# Mutating a minibinder against NrdH-redoxin

The target is NrdH-redoxin from Verrucomicrobiota, a small redox protein with a thioredoxin-like fold.

Target sequence: MNNPILYVKQGCPWCIDALAYFKQKKVDLEVVDVRTDPARMKELQEISGQSMTPTLKHGDFLVKDFDLDEFELALSKNPQAAKELGLL

Starting binder, 66 residues: SLEGALKKKALRQLLMPLIDKIWDGSKSKKEAMREILALTRMFKAIPASDDEGMKEMEAMILRMMQ

Backbone model:
């Protein structure tokens, strides 16, 4: 099992844009708000080395601290992840 | 452009800690927003070949003020 995970922070405008993007694209993912869950913040720090959001993890595909332009560039470099996310 | 993308990224990295301080209570929203607007104004003044990313950032910041 490896549902993609989107780590977000309440009040983060880049997270608001990311959530709208994934909703519009109908990507099925788990949304984790790291402001309200210290264990999941620690998880984010362990996988990314940072506390920055939004961050997307899907298996080995990790996009840290992104805006949508950066996310789409990362996606273009990993067609397999794009296919698995349903974004091809 | 690369120049515009780097400018946008640099500003985001400065703004996010200020937003975090609103949420953890170490800065009032009024104080943090004043600093956010000042930083945004400073970055807008930096010459660049395009300012589309800065217009996006300004719109985003105005929505946060609401």
């Amino acid at each position: 099992m490896n549902n993609p995970i989107l780590y977000v922070k309440q009040g983060c405008p880049w997270c608001i844009d990311a959530l709208a993007y994934f909703k519009q694209k109908k990507v099925d993912l788990e949304v984790v708000d790291v402001r309200t869950d210290p264990a999941r913040m620690k998880e984010l720090q362990e996988i990314s080395g940072q506390s920055m959001t939004p961050t997307l993890k899907h298996g080995d595909f990790l996009v840290k601290d992104f805006d949508l332009d950066e996310f789409e560039l990362a996606l273009s470099k990993n067609p397999q992840a794009a296919k698995e996310l349903g974004l091809l | 452009s690369l120049e515009g993308a780097l400018k946008k990224k640099a500003l985001r990295q400065l703004l996010m800690p200020l937003i975090d301080k609103i949420w953890d209570g170490s800065k009032s929203k009024k104080e943090a927003m004043r600093e956010i607007l000042a930083l945004t104004r400073m970055f807008k003044a930096i010459p660049a070949s395009d300012d589309e990313g800065m217009k996006e950032m300004e719109a985003m910041i105005l929505r946060m003020m609401q």

The target's site centers on Cys12, Pro13 and Trp14, with Met52 nearby. Lys9 and Arg35 form a basic flank, and Asp65, Asp67 and Glu70 an acidic one. The binder initially engages it mainly through its first helix.

All structures and outcomes here are computed, not measured. Each candidate adds mutations to the parent, the best design so far, and is compared with it.

## R12Q + L15G + D20E

R12Q + L15G + D20E is predicted to reduce affinity sharply, and no reliable pose emerges. In the parent, binder Arg12 pairs with all three carboxylates of the target's acidic flank, Leu15 rests on target Trp14, and Asp20 pairs with the basic flank. Losing arginine's charge and leucine's side chain could both hurt.

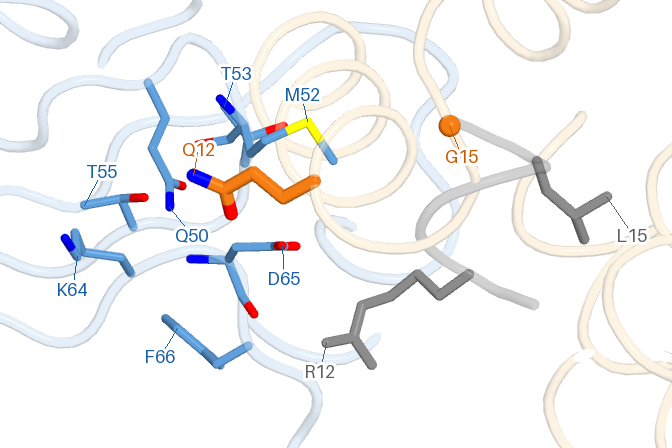
R12Q and L15G, overlaid on the parent's pose near target Asp65 and Phe66, with old side chains gray, new ones orange and target residues blue. In every panel, a dashed line is a polar contact in that particular model; the text goes by what most predictions agree on, which may be fewer bonds.

## K9H + M16L + I19L

K9H + M16L + I19L greatly weakens predicted binding, leaving the pose uncertain. Binder Lys9 normally pairs with target Glu70, while Met16 and Ile19 cover the target's central patch. Histidine is mostly neutral and the leucines alter the shape, but their effects cannot be separated.

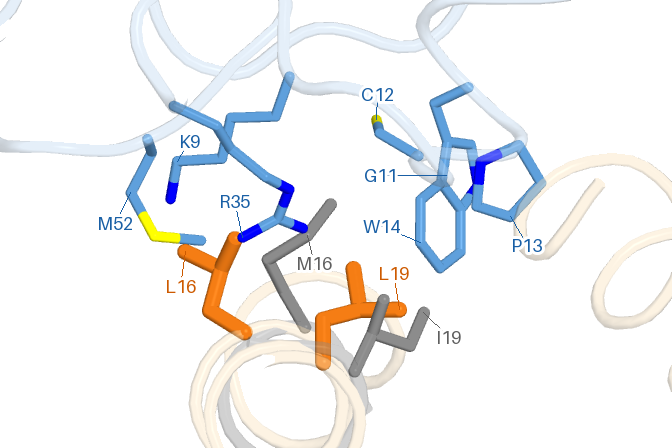
M16L and I19L, overlaid on the parent's pose near target Cys12, Pro13 and Trp14.

## M16Q + L37N + K44R

The binder bearing M16Q + L37N + K44R is expected to stick better, and becomes the parent. Binder Met16 only packed against target Cys12, Trp14 and Met52. Gln16 keeps the latter two contacts and adds hydrogen bonds to target Asp65 and the Thr53 backbone. Binder Gln13 also reaches target Met52. Positions 37 and 44, in the second helix, make no lasting contact here, so the amide is a plausible, though unisolated, cause.

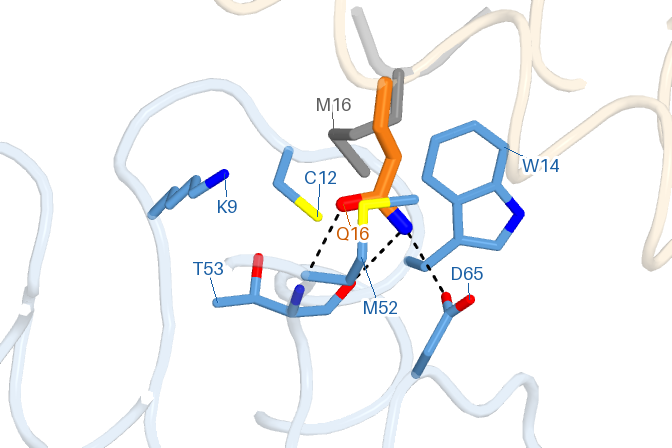
M16Q with target Trp14, Met52, Thr53 and Asp65.

## D24E + M57F

Modeling suggests that the binder gains affinity upon D24E + M57F, and both are carried forward. Binder Glu24, one methylene longer than aspartate, reaches target Arg35 in a new salt bridge. In the third helix, Phe57 gives up methionine's contact with target Trp14. Second-helix residues Met33, Ile36 and Thr40 now meet target Gly11 or Pro13, while binder Lys8 loses its salt bridges. Either mutation could underlie the gain.

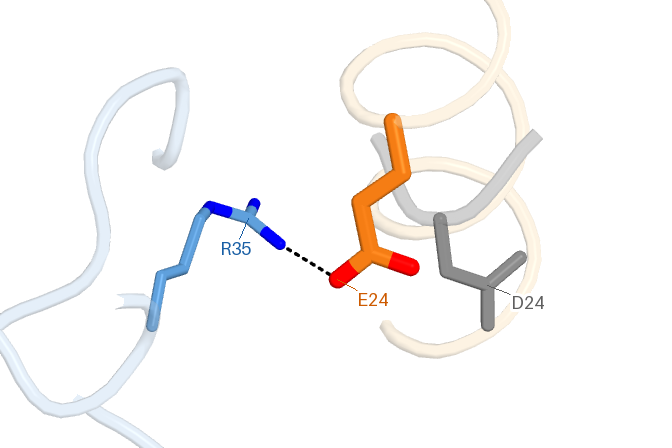
D24E with target Arg35.

## Q16E + W23H + E24D

The Q16E + W23H + E24D variant may well bind far less tightly, and its modeled placement is unreliable. Binder position 16 turns negative where it hydrogen-bonded to target Asp65, suggesting repulsion. Position 23 offers a smaller ring to target Gln10, Gly11 and Arg35, and position 24 reverts to the residue that lacked the salt bridge.

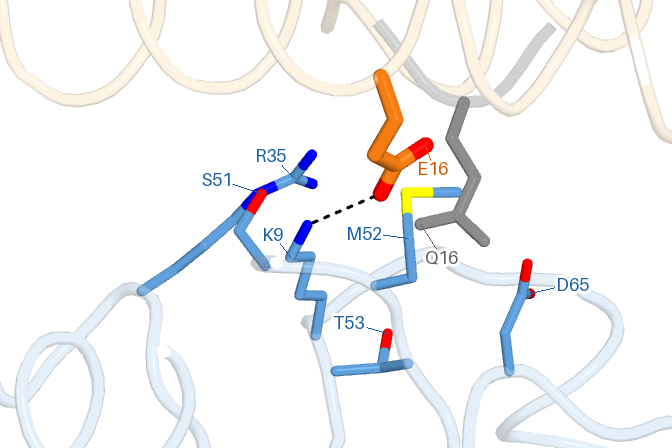
Q16E near target Met52, Thr53 and Asp65.

## L15V + E24Y + R44H

L15V + E24Y + R44H is predicted to reduce affinity. Binder Val15 packs against target Trp14, which leucine only grazed in this parent. However, Tyr24 loses the salt bridge to target Arg35, and His44 loses one that Arg44 by now makes with target Asp17. These losses probably outweigh the packing.

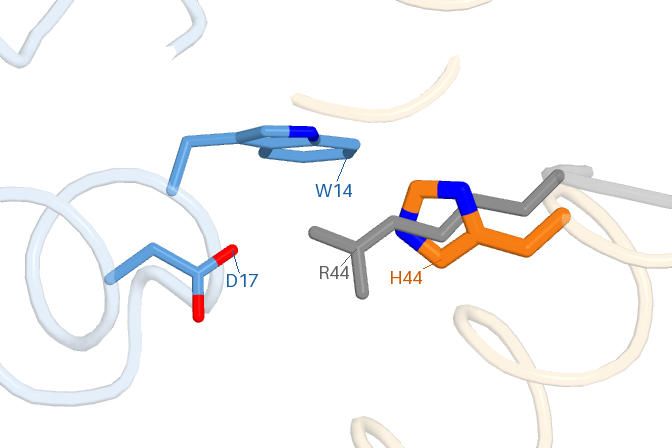
R44H with target Trp14 and Asp17.

## K9L + L15V + R44L

K9L + L15V + R44L markedly weakens modeled binding. Binder Leu9 can reproduce neither lysine's salt bridge to target Glu70 nor its hydrogen bond to the Asp65 backbone. Leu44 abandons target Asp17, and binder Glu24 also loses its pairing. Val15 again meets target Trp14, apparently too little compensation.

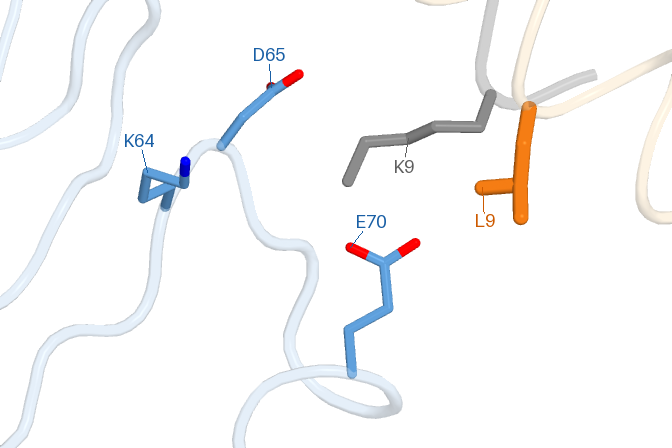
K9L with target Lys64, Asp65 and Glu70.

## R12F + I19T

The binder bearing R12F + I19T is expected to stick far worse, with no dependable pose. Phenylalanine cannot replace binder Arg12's three salt bridges. Threonine puts a smaller, polar side chain where Ile19 covered target Pro13 and Trp14. Both look poorly matched.

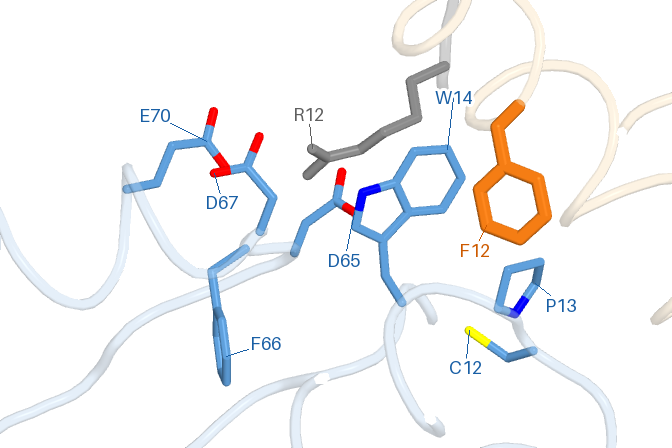
R12F near target Trp14, Asp65, Asp67 and Glu70.

## K9I + R12K + L15F

Modeling suggests that the binder loses affinity upon K9I + R12K + L15F. Binder Lys12 keeps the salt bridge to target Glu70 and the Asp65 backbone bond, but drops two other salt bridges. Arginine's broad guanidinium group probably serves several partners better. Binder Ile9 also loses its polar contacts, while Phe15 packs against target Trp14.

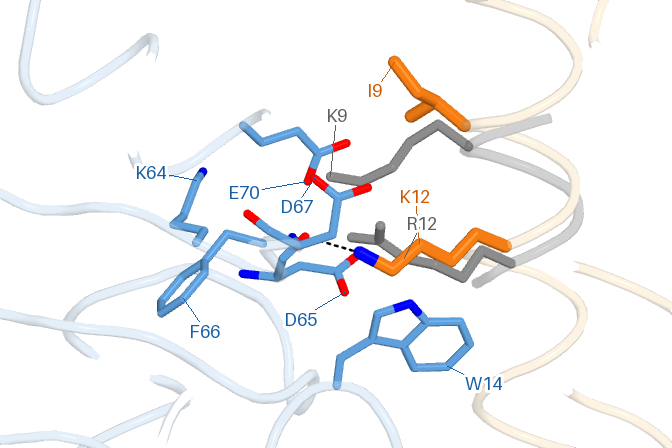
R12K and K9I with target Asp65, Asp67 and Glu70.

## K9H + W23E

The K9H + W23E variant may well bind much less tightly, and the model cannot place it confidently. Binder position 9 loses its dependable charge beside target Glu70. Glu23 might seem suited to target Arg35, but it removes the ring that lay across that residue, Gln10 and Gly11.

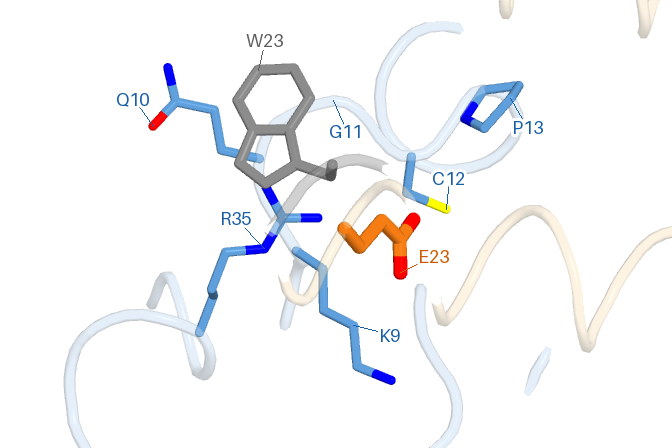
W23E near target Gln10, Gly11 and Arg35.

## Q13Y + Q16L

Q13Y + Q16L is predicted to lower affinity. Binder Tyr13 still touches target Met52 and Leu16 meets target Trp14, but the glutamines' hydrogen bonds to target Asp65 and Thr53 disappear. This region seems to reward amides over added hydrophobic surface.

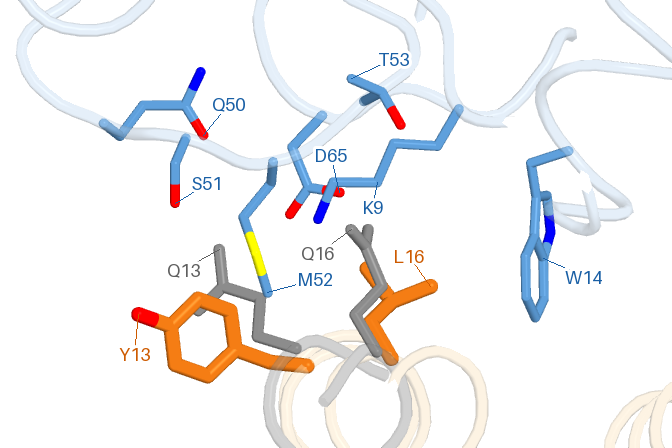
Q16L and Q13Y with target Trp14, Met52, Thr53 and Asp65.

## I19E + K29L + I36V

I19E + K29L + I36V strongly weakens predicted binding. Binder Glu19 only brushes target Pro13 and Trp14, where isoleucine fitted closely. Val36 still contacts target Pro13, and position 29 stays off the interface. A charge on the hydrophobic patch is the likeliest cost.

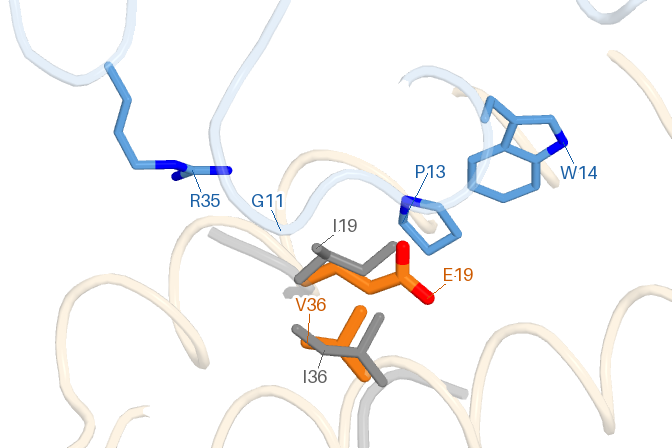
I19E and I36V with target Gly11, Pro13 and Trp14.

## I36K + F43A

The binder bearing I36K + F43A is expected to stick much worse. Binder Lys36 keeps isoleucine's contact with target Pro13 and adds Gly11, but brings a charge to a nonpolar surface. Ala43 loses phenylalanine's contact with target Trp14. Both changes may undermine the second helix's packing.

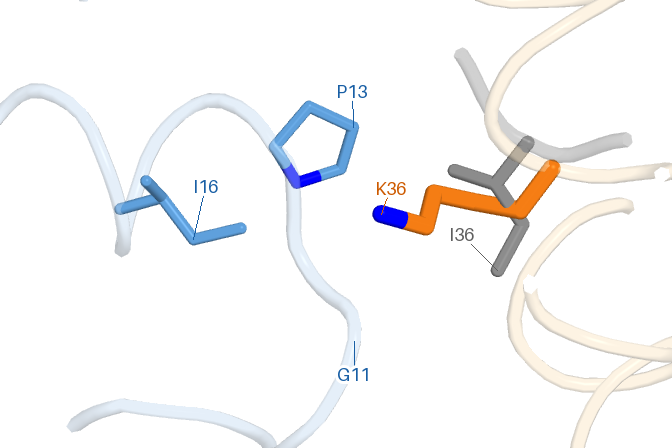
I36K with target Gly11, Pro13 and Ile16.

## I19V + D20Q

Modeling suggests a large loss of affinity upon I19V + D20Q. Binder Val19, one carbon smaller, only skims the target's central patch. Gln20 still touches target Lys9 and Arg35 but forfeits both salt bridges, so proximity alone seems insufficient.

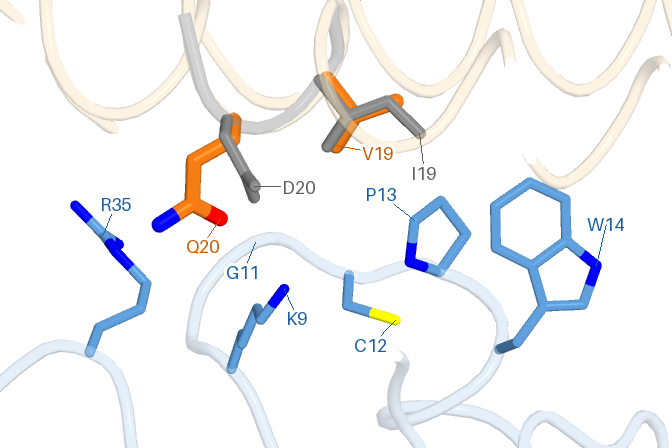
D20Q and I19V with target Lys9, Pro13, Trp14 and Arg35.

## R12T + E24R + R44M

The R12T + E24R + R44M variant may well bind far more weakly, and yields no trustworthy model of the complex. In the parent, these binder positions pair with the target's acidic flank, Arg35 and Asp17, respectively. Two lose their charge, and Arg24 would face a like charge.

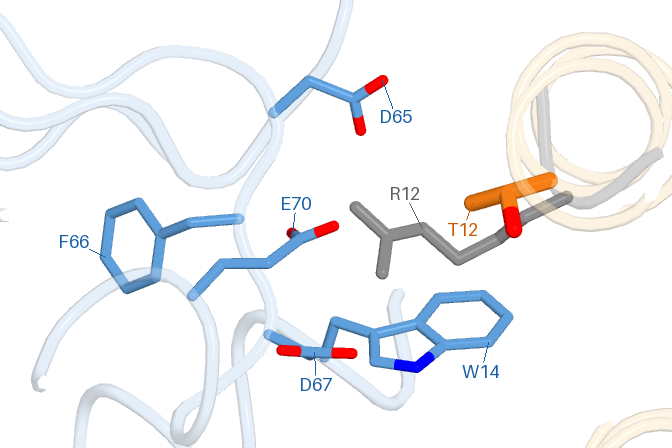
R12T, overlaid on the parent's pose near target Asp65, Asp67 and Glu70.

## P17K + W23Y + K30G

P17K + W23Y + K30G is predicted to enhance affinity, and this candidate becomes the parent. Binder Tyr23 preserves tryptophan's contacts with target Gln10, Gly11 and Arg35, while positions 17 and 30 make no persistent contact. Binder Leu15 and Gln16 settle against target Trp14, although Gln16 loses its bond to target Asp65. The contacts do not clearly explain the gain; removing proline may steady the first helix.

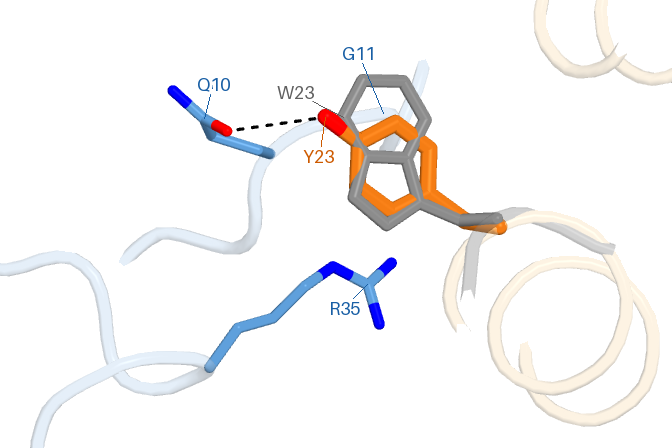
W23Y with target Gln10, Gly11 and Arg35.

## R12Q + E24Y + R44W

R12Q + E24Y + R44W severely weakens predicted binding and leaves the pose unresolved. Neutral side chains replace the binder's partners for the target's acidic flank, Arg35 and Asp17. Losing so many salt bridges together probably explains it.

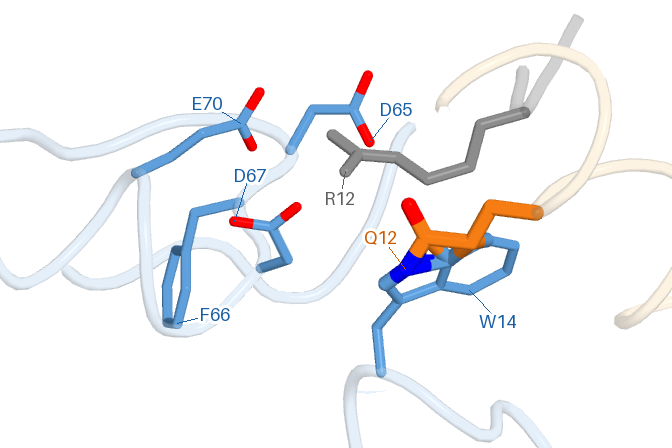
R12Q near target Trp14, Asp65, Asp67 and Glu70.

## The final design

The best design carries M16Q + P17K + W23Y + D24E + K30G + L37N + K44R + M57F. It is predicted to bind far better than the start, with a confidently modeled interface.

Final sequence: SLEGALKKKALRQLLQKLIDKIYEGSKSKGEAMREINALTRMFRAIPASDDEGMKEFEAMILRMMQ

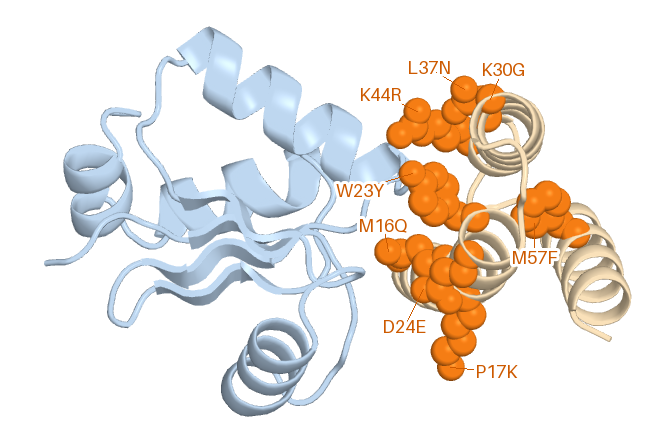
The final complex, with the target pale blue, the binder pale orange and the changed side chains as orange spheres.

## What this target wants

Because mutations came in groups, individual preferences are inferences. The predictions favor a hydrophobic center, with binder Ile19, Ile36 and Phe43 covering target Pro13 and Trp14, helped by Leu15 and Thr40. Beside it, they favor glutamines at binder positions 13 and 16 for hydrogen bonding near target Met52, Thr53 and Asp65. Binder position 23 suits a large aromatic ring, tyrosine or tryptophan, over target Gln10, Gly11 and Arg35.

Around the edges, they favor complementary charges: binder Arg12 and Lys9 facing the acidic flank, Asp20 and Glu24 facing the basic flank, and Arg44 facing target Asp17. Every candidate replacing binder Arg12 or Lys9 fares worse in the models. The changes to avoid are neutralizing or reversing these charges, shrinking or charging the hydrophobic center, and placing an acid beside target Asp65.